A nanobody against a Methanothrix DsrH family protein

The binder covers a largely hydrophobic surface of a DsrH family protein from Methanothrix, made up of one face of a helix and the strands beside it.

Target sequence: MSSVFILTKPPGNPRAELCLRMLSRNFRLYLLGDGVYNILSGCLGGAEGEIFAFTQDLRERGVSAAGIKELDDYSVMVDDIMDAGSVFAF

Starting nanobody, numbered sequentially along the chain: EVQLVESGGGLVQAGGSLGLSCSASGLTSGYIFMGWYRQAPGKQREFVARIFSDGLLNYADTVKGRFTISRDNAKNTVYLQMNSLKPEDTAVYYCSSLTTGFQPYWGQGTLVTVSS

Predicted structure:
Amino acid sequence: MSSVFILTKPPGNPRAELCLRMLSRNFRLYLLGDGVYNILSGCLGGAEGEIFAFTQDLRERGVSAAGIKELDDYSVMVDDIMDAGSVFAF
Amino acid sequence: EVQLVESGGGLVQAGGSLGLSCSASGLTSGYIFMGWYRQAPGKQREFVARIFSDGLLNYADTVKGRFTISRDNAKNTVYLQMNSLKPEDTAVYYCSSLTTGFQPYWGQGTLVTVSS
């Protein structure tokens, strides 16, 4: 079973740093709101997980998806959360 | 402390209708959605319908046009009206909710059996 991580805090926030340290192999990470700024920090590279961001959050903040999967509604994230073995929100 | 209690399950003939309700308590911090999932024997649990706190509705493709989700905000209750029922709709139906803290909650389930 995959662990689902939800990250709302920008780079440099202690909760964002904690989230990134907790990422295990085969994670699913959803970047919400200011969490999309973590794309710019480069700390997400090389991980064996899937990373998602929402188109509206990216557009509002002027952040490029940079190859991260874009979602235009919450249904995928919601389904993952309801089916996950563990859910961690930051 | 969140509790979800379903009611309305039972036996119905194909082509018939059945209404489910789910009463929620303990959602004081708010919720992202309330909704319904179902699990048929030997299958994985699947999404049926949900209503978000802002009123947005989602339906699984397999139930669109036949099922309607609605809510009564004053009672913290959601309803699932199931019309044109098929034997393939036979399942345990679970009320579900996701809180603003991203914690999922499930009811105990109510069995719906659709006979051919």

At the start, the binder's F33 (CDR1) and its R50 and F52 (CDR2) gather around target V78 on the helix, and R50 forms a salt bridge with target D79. Binder F33, Y37, L98, P104 and W106 surround target M82, with L98 also reaching I81. Binder F102, in CDR3, rests against the target's strand residues I6, L32 and A89.

Nothing here is measured in a lab: every structure and every effect comes from computation. Each step alters the working design, the best one so far, and is compared with it. All changes are in the binder.

Incorporating F33Y/R50Y/F102I is predicted to reduce affinity sharply. The variant has no reliable placement on the target, so its contacts cannot be read. Tyrosine at 50 cannot keep the salt bridge to target D79, and isoleucine at 102 offers the strands less surface than a ring. Either could contribute.

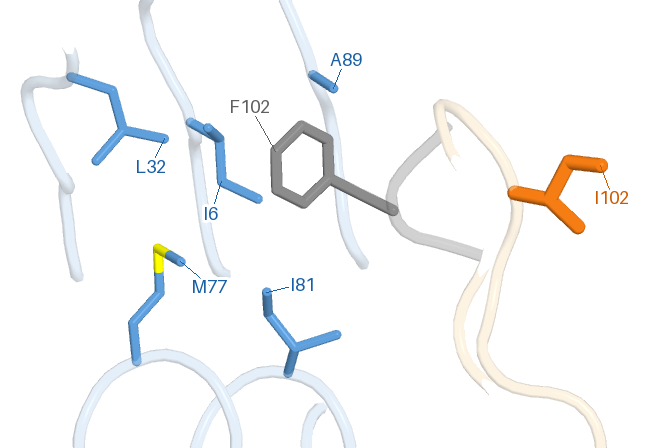
F102I overlaid on the earlier design's pose near target I6, L32 and A89, with the old side chain gray, the new one orange and target residues blue. These views use one predicted model apiece and draw its polar contacts as dashes; the text counts only contacts that most of the models share.

The binder with F33Y/S97K/L98V is predicted to be comparable to the working design. Y33 still covers target V78 and M82, V98 still meets I81 and M82, and K97 only grazes M82, as serine did. Added contacts with target Y74, S75 and M77 bring no clear benefit. The helix seems to accept these conservative swaps at 33 and 98, but the starting design stays.

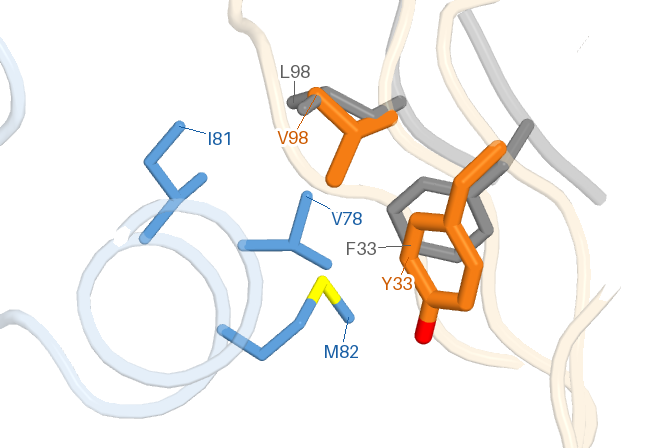
L98V and F33Y beside target V78, I81 and M82.

Against the target, the F102L/P104R variant is predicted to perform far worse than the working design. No dependable binding arrangement emerges. Leucine removes the ring that lay against the target's strands, while arginine brings a charge to a position facing nonpolar target M82.

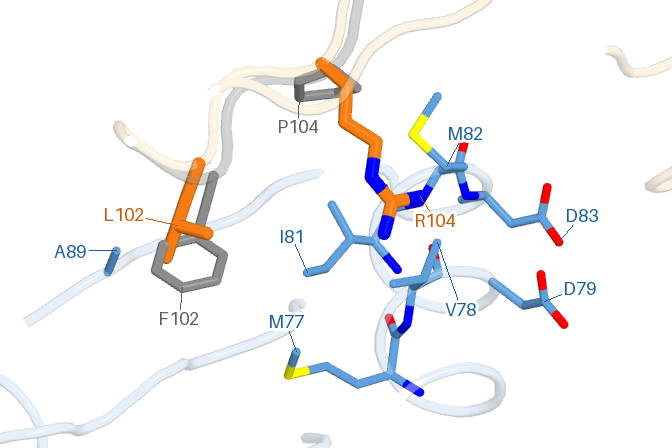
F102L and P104R on the earlier design's pose, near target I81, M82 and A89.

Given T28G/L56K/P104I, predicted binding rises. Positions 28 and 56 make no lasting contact with the target before or after. Where proline met only target M82, I104 meets both I81 and M82, and binder F102 now reaches I81 too. Fuller hydrophobic cover of the helix is a plausible cause, though the changes are not separated. This becomes the working design.

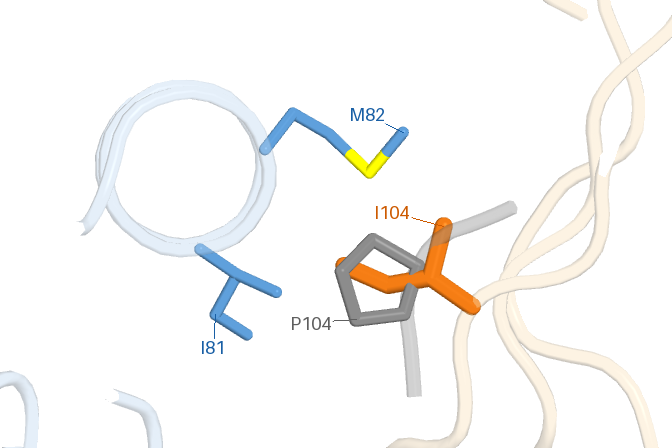
P104I beside target I81 and M82.

Incorporating R50K/F102M is expected to cut affinity severely. The model cannot place this variant with confidence, although both changes look mild. Lysine keeps the charge but lacks arginine's reach and forked tip for pairing with target D79. Methionine stays hydrophobic but replaces a rigid ring with a flexible chain beside target I6, I81 and A89.

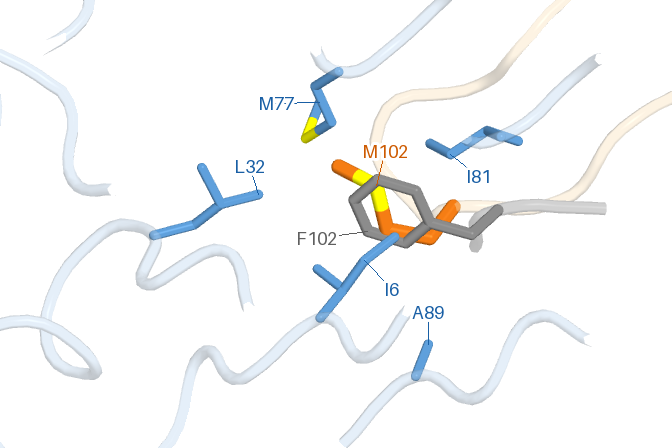
F102M with target I6, L32, M77, I81 and A89.

The binder with L98Y/F102P is a much weaker predicted hit than the working design. Its position on the target is uncertain. Tyrosine may crowd the space where leucine met target I81, and proline both removes the aromatic side chain at 102 and constrains the CDR3 backbone.

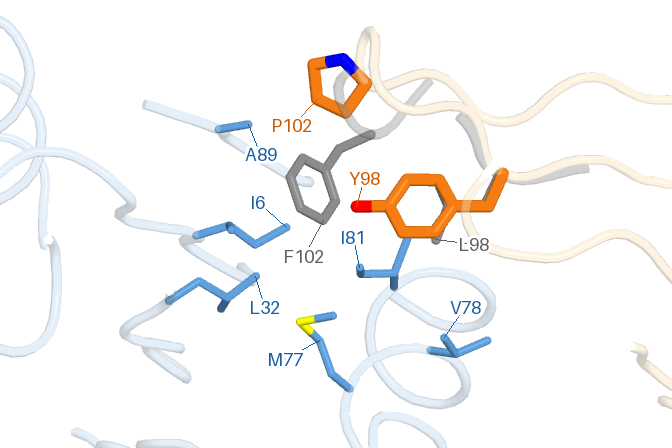
F102P and L98Y on the earlier design's pose, near target I6, I81 and A89.

The F52Y/N58T variant is modelled as on par with the working design. Y52 lies against target V78 as phenylalanine did, and T58 gives up a glancing contact with target S75. Neither the added hydroxyl nor that small loss appears to matter much, and the changes are not kept.

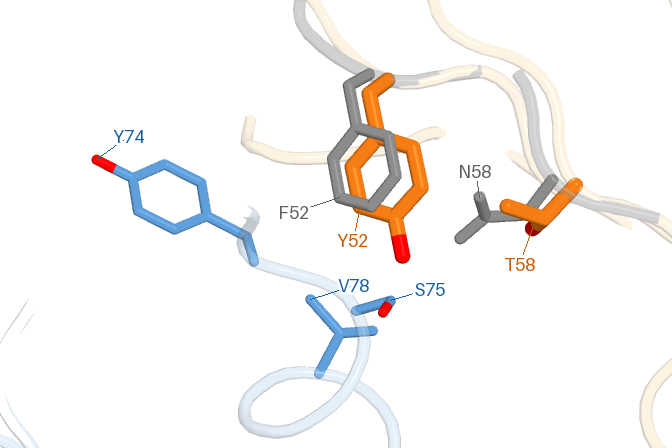
F52Y and N58T near target Y74, S75 and V78.

With D54N/G101D/I104P, predicted binding drops. Position 54 remains away from the target, and D101 brings a charge to the edge of target A89. The restored proline contacts target I81, M82 and V87, and binder L98 picks up M82, but binder F52 loses V78 and F102 loses I81. Weaker seating of those rings may outweigh the gains.

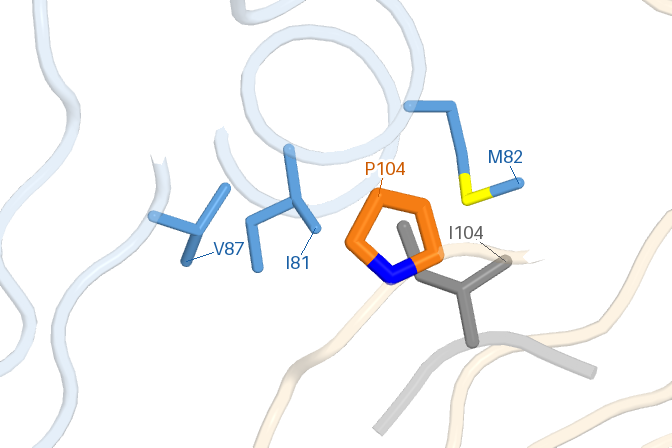
I104P beside target I81, M82 and V87.

Incorporating F52Y/G101I/F102I is expected to reduce affinity. Y52 shifts from target V78 to Y74, and I101 finds no stable partner. I102 keeps target I6 and A89 but loses I81, suggesting that the smaller side chain can sit on the strands without spanning the gap to the helix.

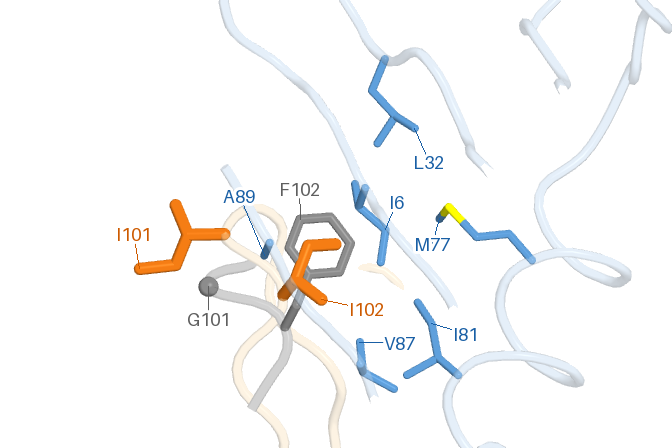
F102I and G101I near target I6, I81 and A89.

The binder with G28T/S29F/I104A is a weaker predicted hit than the working design. Neither CDR1 position engages the target in its old or new form. A104 retains target M82 but falls short of I81, which fits the idea that position 104 benefits from a larger nonpolar side chain.

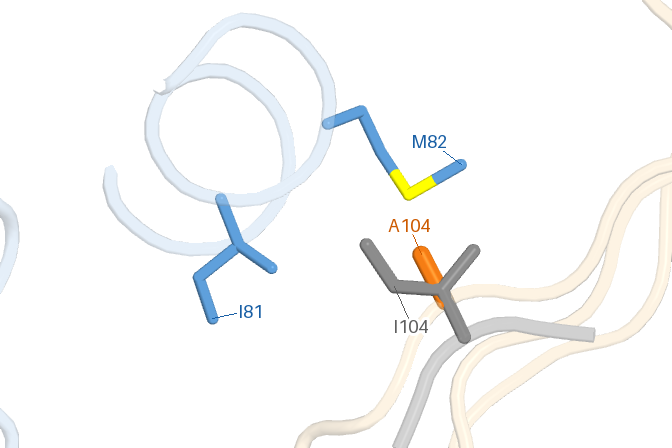
I104A beside target I81 and M82.

Against the target, the F33W/R50Y/F102Q variant is computed to fare far worse. It yields no trustworthy complex. The changes enlarge the ring over target V78 and M82, remove the charge that paired with D79, and offer a polar amide to the hydrophobic strands. Their effects cannot be untangled.

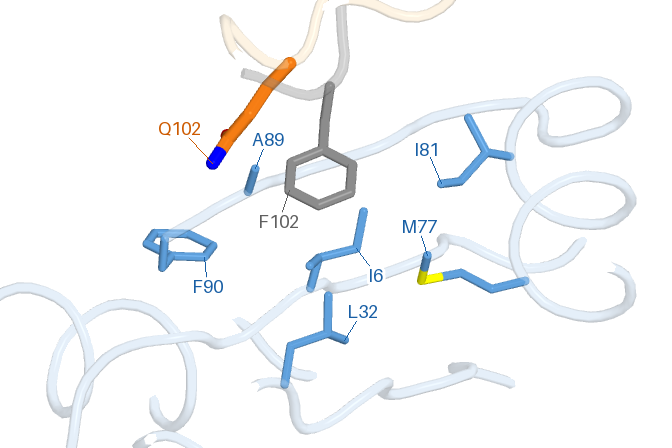
F102Q on the earlier design's pose, near target I6, I81 and A89.

Given R50N/N58F, predicted binding falls steeply. The model finds no convincing fit even with CDR3 unchanged. Short, neutral asparagine cannot form the salt bridge to target D79 and offers little to V78. Position 58 only brushed target S75, so losing the arginine is the likelier cause, although a bulky F58 could also interfere.

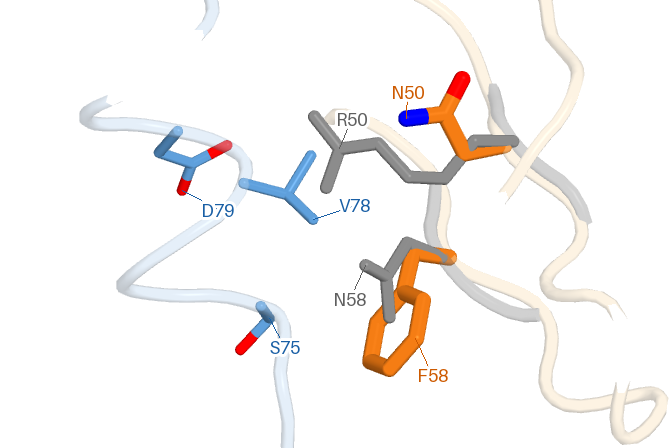
R50N and N58F on the earlier design's pose, near target S75, V78 and D79.

Incorporating N58S/L98R is predicted to lower affinity greatly. The variant cannot be placed reliably. Since the similar N58T was tolerated alongside F52Y, suspicion falls on R98, which puts a long, charged side chain where leucine lay against target I81.

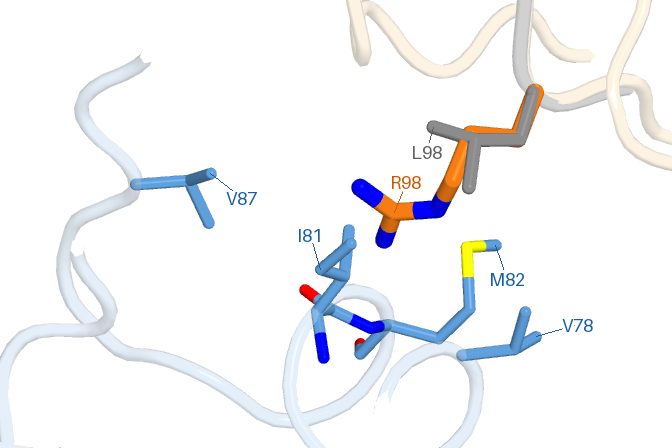
L98R on the earlier design's pose, near target V78, I81, M82 and V87.

The binder with F33L/N58D is a far weaker predicted hit. Its docking is left unresolved. Leucine may cover target V78 and M82 less well than a ring, and aspartate adds negative charge near a helix that already carries target D79.

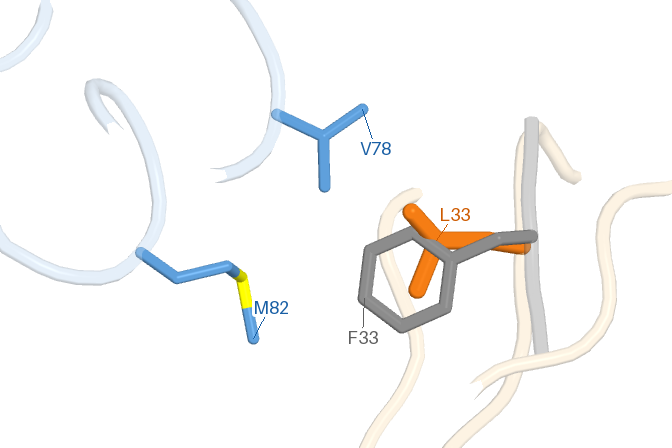
F33L beside target V78 and M82.

The F33L/F52Y/I104V variant is predicted to perform much worse than the working design. Here the contacts can be read: L33 keeps target V78 but loses M82, Y52 only skims S75 and V78, and V104 retains I81 and M82. The loosening is around the binder's 33 and 52, supporting the inference that a six-membered ring at 33 spans this helix better than leucine.

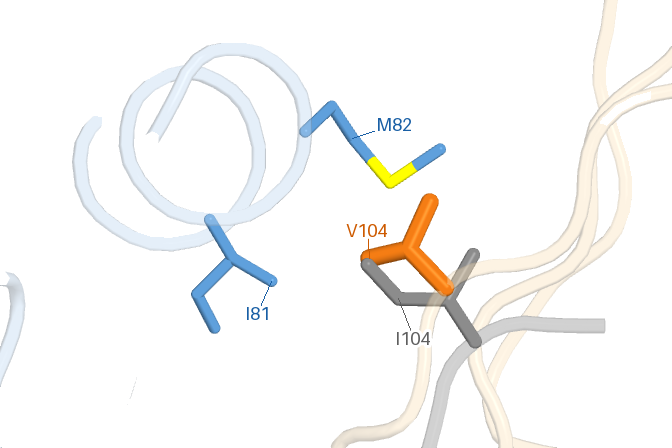
I104V beside target I81 and M82.

With R50M/L98R/F102W, predicted binding drops heavily. No credible arrangement is found. Methionine gives up the salt bridge to target D79, and arginine again faces nonpolar target I81. Changes at both positions have accompanied large losses before, so this says little about tryptophan at 102.

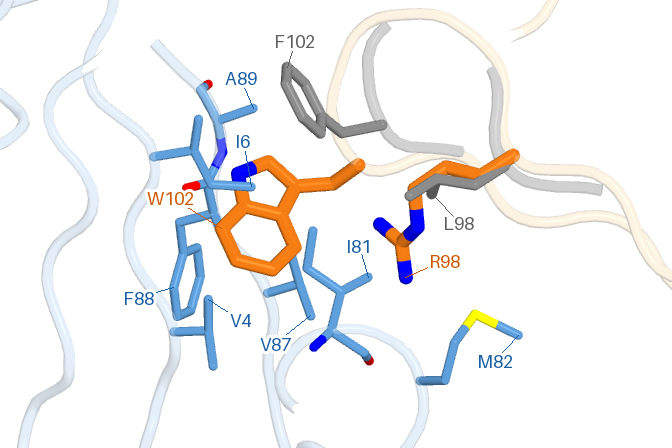
F102W and L98R on the earlier design's pose, near target I6, I81, V87 and A89.

Incorporating M34I/F102W is predicted to boost affinity. Position 34 has no persistent target contact with either side chain. W102 keeps target I6, I81 and A89 and adds L32, M77 and V87, while binder I104 gains target G85. The broad indole seems to fill the hydrophobic space between helix and strands, though an indirect contribution from I34 remains possible. Both changes are kept.

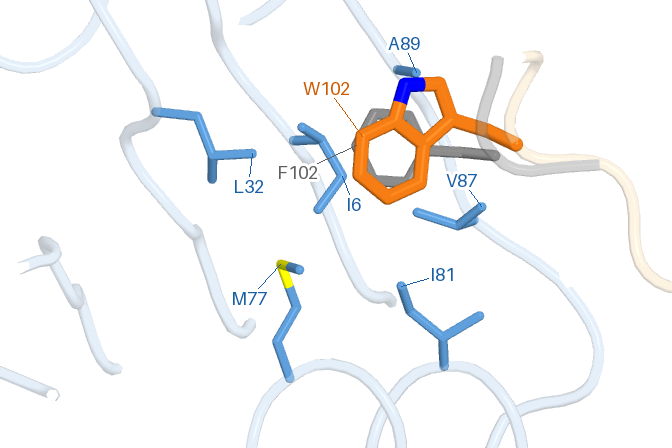
F102W among target I6, L32, M77, I81, V87 and A89.

The best design overall carries T28G/M34I/L56K/F102W/P104I. It has a confidently modelled interface and is predicted to bind far better than the start.

Final sequence: EVQLVESGGGLVQAGGSLGLSCSASGLGSGYIFIGWYRQAPGKQREFVARIFSDGKLNYADTVKGRFTISRDNAKNTVYLQMNSLKPEDTAVYYCSSLTTGWQIYWGQGTLVTVSS

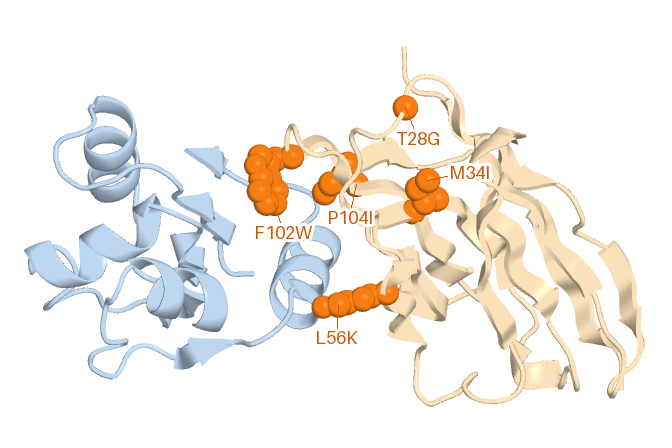
The final complex, with the target pale blue, the binder pale orange and side chains that differ from the start as orange spheres.

The predictions favor close hydrophobic cover of the target's helix and neighbouring strands, together with a salt bridge to target D79. At binder position 102 they favor a large aromatic, with tryptophan in the best design, reaching from target I6, L32 and A89 across to M77 and I81. At 104 they favor isoleucine against target I81 and M82, and at 98 leucine or valine against I81. Phenylalanine or tyrosine suits binder 33 and 52 over target V78, while the framework's Y37 and W106, never varied, flank target M82.

Arginine is worth keeping at binder 50, since every variant without it, even the one with lysine, loses heavily. The predictions also argue against nonaromatic residues at 33 and 102, arginine or tyrosine at 98, and arginine or alanine at 104. Each of these preferences is inferred from changes made in combination.